The target was a DUF1642 domain-containing protein from Lactobacillaceae. The site addressed by the 66-residue minibinder combined helices, strands and loops from the target's N-terminal and C-terminal regions. All structures and outcomes described here were predicted by a model, and none was checked by experiment.

Target sequence: MKIDEFIEKVSWNDRMEAERVGSSMIAIYDDSEHEIIGIPCNATNLLEITFLDDYSIYSFGKQSREYLSALIEEFLHTPVKERSSEKKYRLRWLKDKDNGYEVYVGIKNKTGCWCFDYDADCKTIFNKRDLELLKKWNPELASAIDVMKEPVEE

Starting binder sequence: SSEKARAHRILRRIVKREYGLQDAPYEQMKAVMDAVLKAIDTPEGVEAYAKKHGISASVVRIVLFN

Co-folded model of the target and the binder:
């Protein structure tokens, strides 16, 4: 089971929500948005899981706990190398060779407008499907997007 | 939870209601969700879907661009 698939399957249940936190952790929230469980993305056993202060033996309700427990077990038994998400990209706008800094372009979800990585709420990390969508929405920019595209290293 | 997580929850609830998927298996819901997102994957489709369901277009964009 991939990390994104695990997150999506957990979040399908109305009693819980999962999301990736940074590059290394998965957080699981209850229906009151309390973080209950922390799972390292590279965890291989139950002892690597953190049960946070709001966790109790009654968290989520019994049926949802059994559902979550089965998903966690499947995730922990998945080899870490098989868990990786699809390849991600950035769109390079500027590379300053003299000062060693870079500017990336992205989109704002609030407005759909182009933005730079130093702007607040600018989405700058894209998978292959996102890039094809950007080209579909902006066909005049398709070749420019291909030139600016570069892989994100993990 | 994040704005991203809330947007996905909102859109899941709308799609579940629209297609009667409250008790559907994950794979069926995923297939329907992917089909819905494919059908509205233009700027005009995003705005029309958001207006139809009384939600912010940003919710639809967040889910579409994951």
């Amino acid at each position: 089971m991939k990390i994104d698939e695990f997150i999506e399957k957990v979040s399908w249940n109305d009693r819980m929500e999962a999301e990736r936190v940074g590059s290394s952790m998965i957080a699981i929230y209850d229906d009151s948005e309390h973080e209950i469980i922390g799972i390292p993305c590279n965890a291989t056993n139950l002892l690597e899981i953190t049960f946070l202060d709001d966790y109790s033996i009654y968290s989520f309700g019994k049926q949802s706990r059994e559902y979550l427990s089965a998903l966690i077990e499947e995730f922990l038994h998945t080899p870490v190398k098989e868990r990786s998400s699809e390849k991600k990209y950035r769109l390079r706008w500027l590379k300053d060779k003299d000062n060693g800094y870079e500017v990336y372009v992205g989109i704002k979800n609030k407005t759909g407008c182009w933005c730079f990585d130093y702007d607040a709420d600018c989405k700058t990390i894209f998978n292959k499907r996102d890039l094809e969508l950007l080209k579909k929405w902006n066909p005049e920019l398709a070749s420019a997007i291909d030139v600016m595209k570069e892989p994100v290293e993990e | 939870s994040s704005e991203k997580a809330r947007a996905h929850r909102i859109l899941r609830r709308i799609v579940k209601r629209e297609y009667g998927l409250q008790d559907a298996p994950y794979e069926q819901m995923k297939a329907v969700m992917d089909a819905v997102l494919k059908a509205i994957d233009t700027p005009e489709g995003v705005e029309a879907y958001a207006k139809k369901h009384g939600i912010s277009a940003s919710v639809v964009r967040i889910v579409l661009f994951n």

In the starting complex, binder helices 1 and 2 lay against target W12 and the acidic residues E8, D14, E17 and E33, while the binder's N-terminus reached target E19. Helices 3 and 4 and their adjoining loops met the target loop around N109 and a largely hydrophobic patch that included L133, L134 and W137. Each variant was made from, and compared with, the best design up to that point, termed the parent sequence.

K30R, in binder helix 2, was predicted to be neutral. Lysine and arginine both rested against target E8 and formed a salt bridge with it, suggesting that either long, positively charged side chain could serve. The parent sequence kept K30.

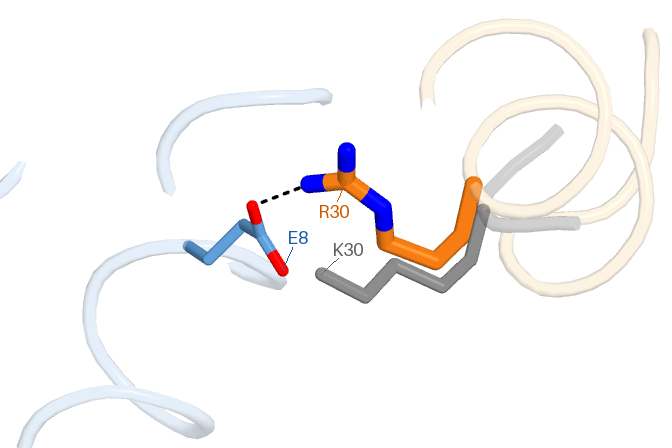
K30R beside target E8, with the old side chain in gray, the new one in orange and the target residue in blue. Here and below, any dashes link polar atoms that lie close in one sampled model; some don't hold up in repeat predictions, and the text doesn't count them.

Y26Q, also in helix 2, was predicted to impair binding severely. The tyrosine had hydrogen-bonded to target E8 and lain against E8, K9 and W12, whereas the glutamine variant could not be placed reliably on the target. Glutamine can form hydrogen bonds but has no broad aromatic face, which may have been the critical loss. The edit was discarded.

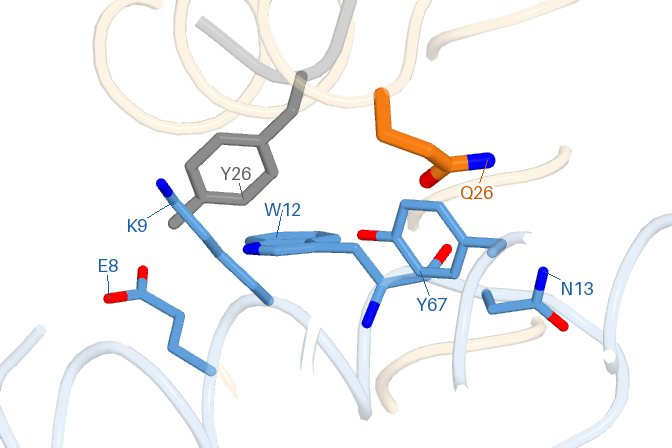
Y26Q with target E8, K9, W12, N13 and Y67.

Y26R made the binder much less likely to bind, by the model, and was not kept. Arginine could in principle pair with target E8, but no dependable binding arrangement emerged. A positive charge apparently did not substitute for the fit of the tyrosine ring against target K9 and W12.

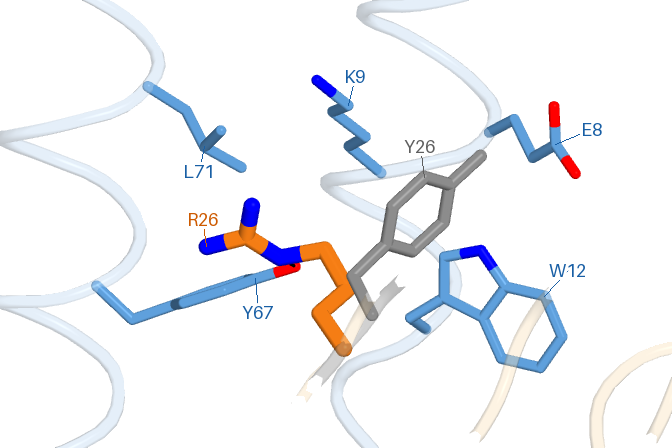
Y26R with target E8, K9, W12, Y67 and L71.

For Y26A, the prediction was strongly deleterious. Alanine removed both the ring and its hydroxyl group, and the binder's placement was again uncertain. The similar results for polar, charged and small replacements pointed to the loss of tyrosine itself as the cause, and Y26 was retained.

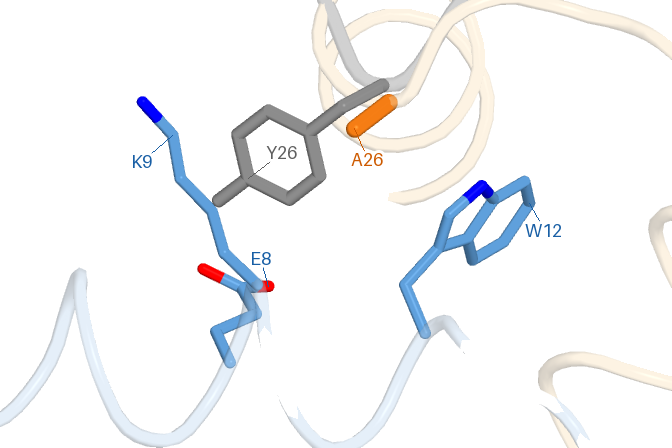
Y26A, superimposed on the pose of the parent sequence, with target E8, K9 and W12.

R12T, in helix 1, was predicted to impair binding substantially. The arginine had formed a salt bridge with target E17, hydrogen-bonded to the backbone of S11 and lain along S11 and W12. The short threonine kept only the W12 contact, and binder R9 also lost its salt bridge to target E17. New interactions elsewhere, including a salt bridge from binder E3 to target K110, evidently did not compensate, and the edit was dropped.

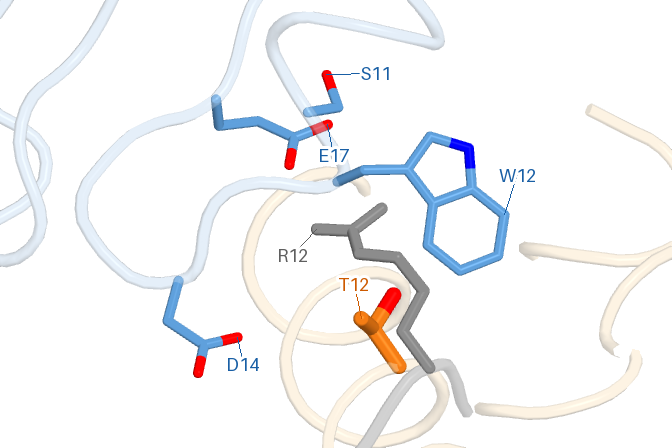
R12T with target S11, W12, D14 and E17.

M33S, in helix 2, was predicted to be beneficial. The methionine had made no consistent contact with the target, whereas the serine sat against target W12. Binder A5 also gained contact with target E19, while binder L64 lost its packing against target L133 and W137. The smaller side chain may have let helix 2 settle more comfortably beside the tryptophan. This variant became the parent sequence.

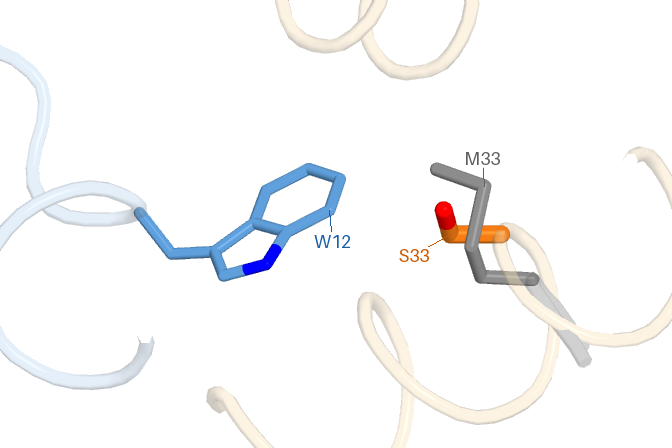
M33S beside target W12.

With K16L, in helix 1, the model found binding much less likely. In the parent sequence, the lysine lay against target W12, hydrogen-bonded to its backbone and formed a salt bridge with D14. Leucine made no lasting contact, and the hydrogen bonds from binder S2 to target E19 also disappeared. Hydrophobicity alone seemed insufficient at a position where the amino group had two polar partners, and K16 stayed.

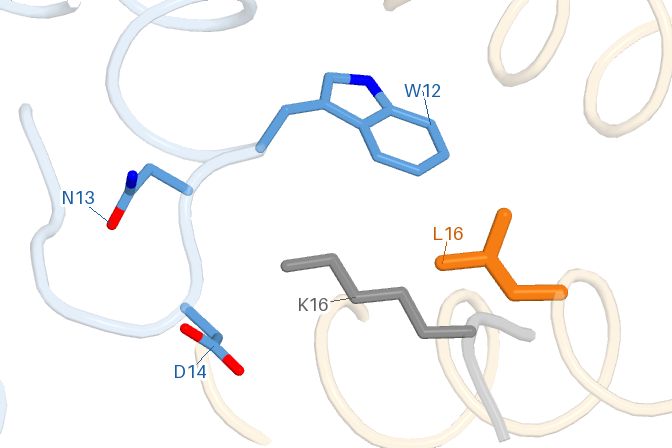
K16L with target W12, N13 and D14.

N66L, at the binder's C-terminus, was predicted to be highly deleterious and was rejected. The asparagine had only grazed target K123 and D130, yet the leucine variant yielded no reliable complex. Those marginal contacts did not explain so large an effect.

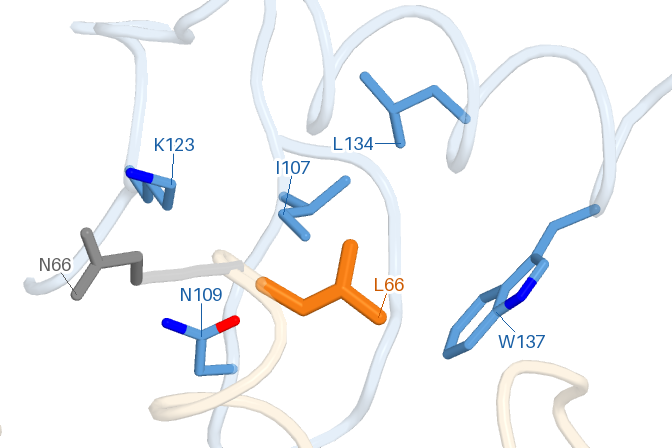
N66L, superimposed on the pose of the parent sequence, with target I107, N109, K123, L134 and W137.

D23G, in the loop between helices 1 and 2, was predicted to improve binding. The aspartate had no stable partner on the target, but the glycine formed a backbone hydrogen bond with target D14. Binder V15 also came into contact with target W12, although binder S2 lost a hydrogen bond to target E19. Removing a negative charge near D14, or allowing the backbone more freedom, plausibly let the loop approach. The parent sequence now carried M33S+D23G.

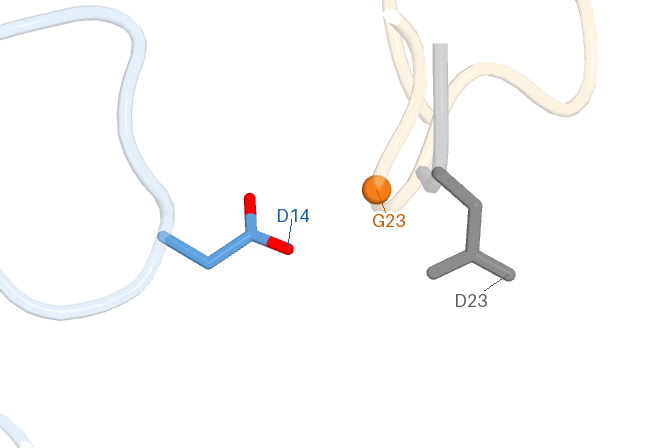
D23G beside target D14.

A48E, in helix 3, left predicted binding essentially unchanged. Neither alanine nor glutamate engaged the target consistently, as expected for a position outside the interface. The edit was not carried forward.

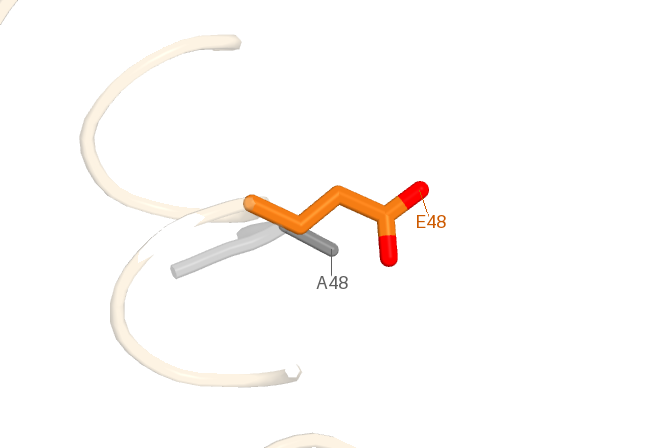
A48E, with no target residue near enough to be drawn.

The model rated M29K, in helix 2, as neutral. Lysine preserved the methionine's contact with target W12 and added a hydrogen bond to the W12 backbone and a salt bridge with D14. However, binder K16 lost its own hydrogen bond to that backbone. The two lysines may have competed for the same partners, leaving no net gain, and the parent sequence retained M29.

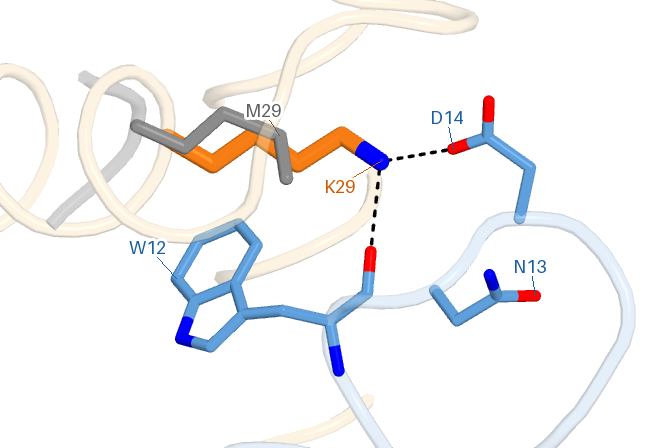
M29K with target W12, N13 and D14.

S33F was predicted to be strongly deleterious. Phenylalanine still touched target W12, as serine had, but the contact between binder V15 and W12 was lost, along with the hydrogen bond from binder G23 to target D14. Together with the earlier preference for serine over methionine, this suggested that bulk at position 33 disturbed the fit of the surrounding interface. S33 was kept.

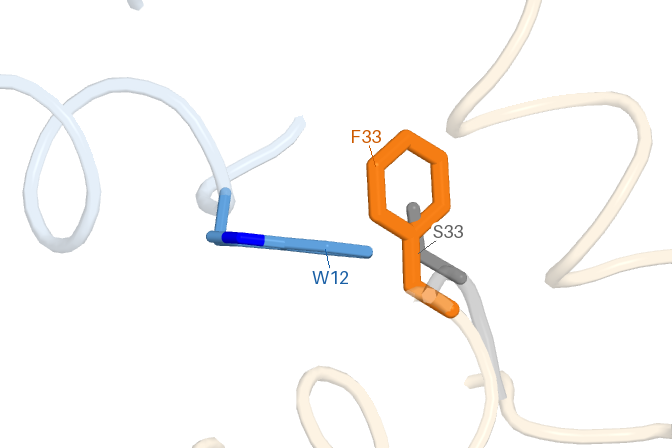
S33F beside target W12.

S1R, at the binder's N-terminus, made binding more likely, by the model. The serine had only brushed target E19, whereas the arginine formed salt bridges with target E17 and E33 and lay against Y29 and E33. Binder S2 also regained its hydrogen bond to target E19. A long cationic side chain appeared well suited to reaching this acidic surface, and the parent sequence became M33S+D23G+S1R.

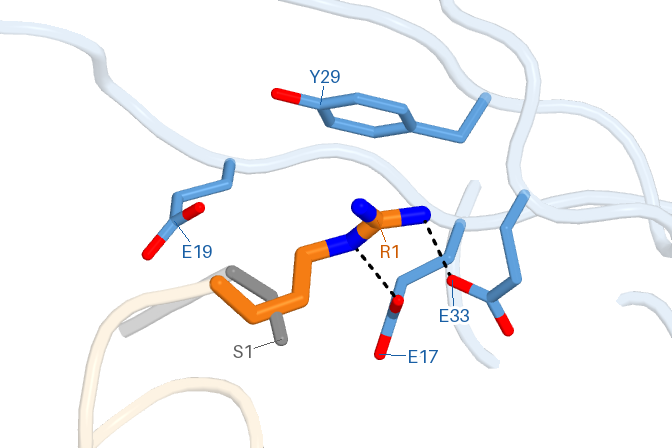
S1R with target E17, E19, Y29 and E33.

A large impairment of binding was predicted for R12F, which was not adopted. Phenylalanine maintained contact with target W12 but could supply neither the salt bridge to E17 nor the hydrogen bond to the S11 backbone. Binder V15 and G23 also lost their interactions with target W12 and D14, respectively. Since both threonine and phenylalanine fared poorly while still touching W12, the arginine's charged, hydrogen-bonding tip was probably what mattered.

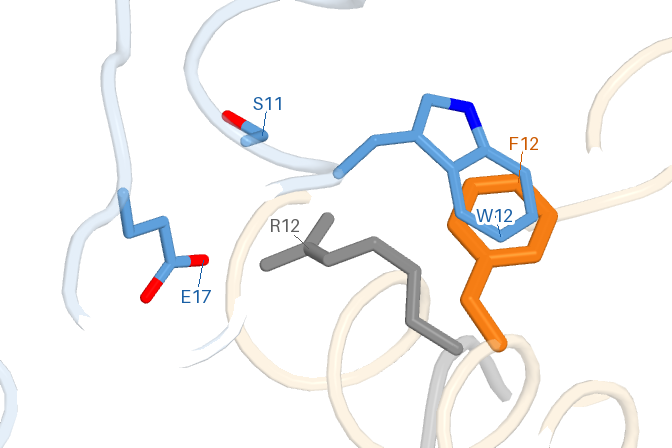
R12F with target S11, W12 and E17.

K16R was predicted to impair binding greatly. Arginine kept the hydrogen bond to the backbone of target W12 and touched D14, but lacked the lysine's salt bridge with D14 and its packing against W12. The contacts of binder V15 with target W12 and of binder G23 with target D14 were again lost. Taken with K16L, this implied that the position depended on lysine's shape as well as its charge, and the parent sequence was unchanged.

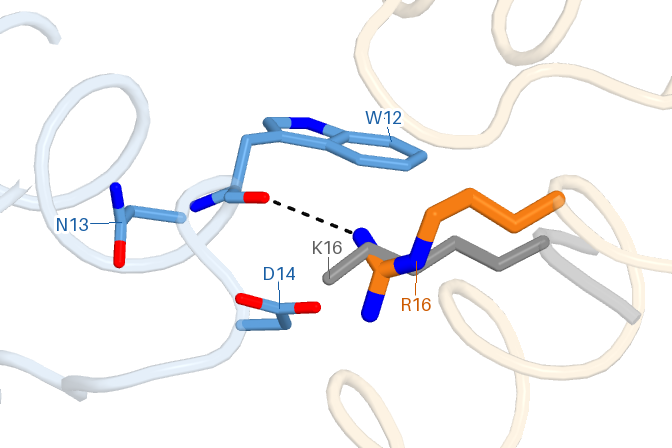
K16R with target W12, N13 and D14.

S58D, in helix 4, had no appreciable effect on predicted binding. Like serine, the aspartate rested against target K110, and no salt bridge formed despite the opposite charges. S58 was therefore retained.

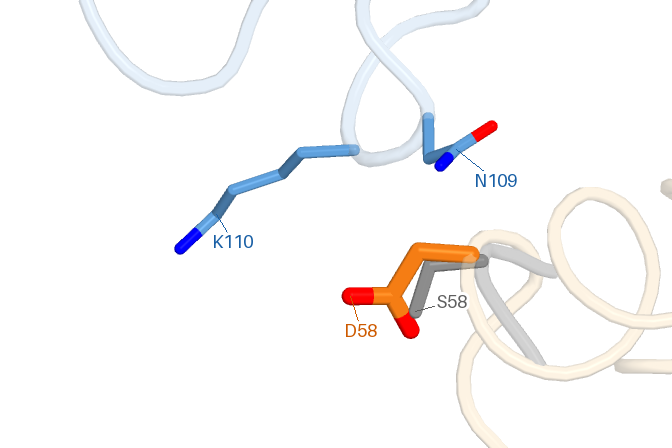
S58D with target N109 and K110.

The best design overall was S1R+D23G+M33S. By the model, it was far more likely to bind than the starting design, and its interface was predicted with confidence.

Final binder sequence: RSEKARAHRILRRIVKREYGLQGAPYEQMKAVSDAVLKAIDTPEGVEAYAKKHGISASVVRIVLFN

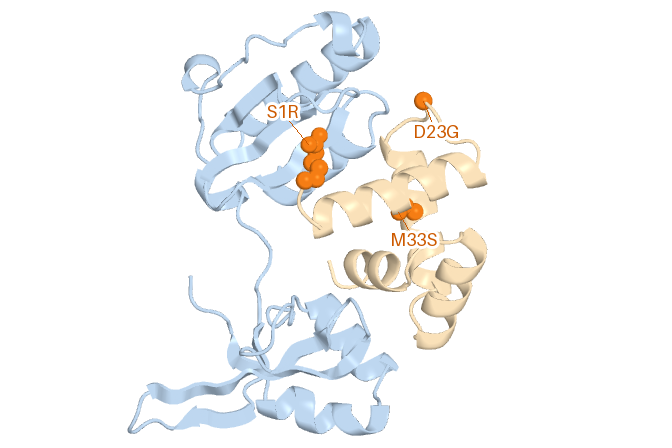
The final complex, with the target in pale blue, the binder in pale orange and the edits S1R+D23G+M33S as orange spheres.

Overall, the predictions favored a binder that closely surrounded target W12 and offered positive charges to the acidic residues nearby. Among the positions tested, this interface rested on a tyrosine at binder position 26 against target E8, K9 and W12, an arginine at 12 reaching target S11 and E17, and a lysine at 16 linking target W12 and D14. The model also preferred a small serine at 33, a glycine at 23 and an arginine at 1, and accepted lysine or arginine at 30 and methionine or lysine at 29. On the other side of the site, binder D41, P43, V46, R61, I62 and F65 covered the target's N109 loop and W137 patch, although no edit probed their importance.

The predictions argued against replacing binder R12, K16 or Y26, even with the conservative K16R, and against bulk at position 33 or leucine at 66. Acidic side chains at binder positions 48 and 58 were tolerated but brought no predicted benefit.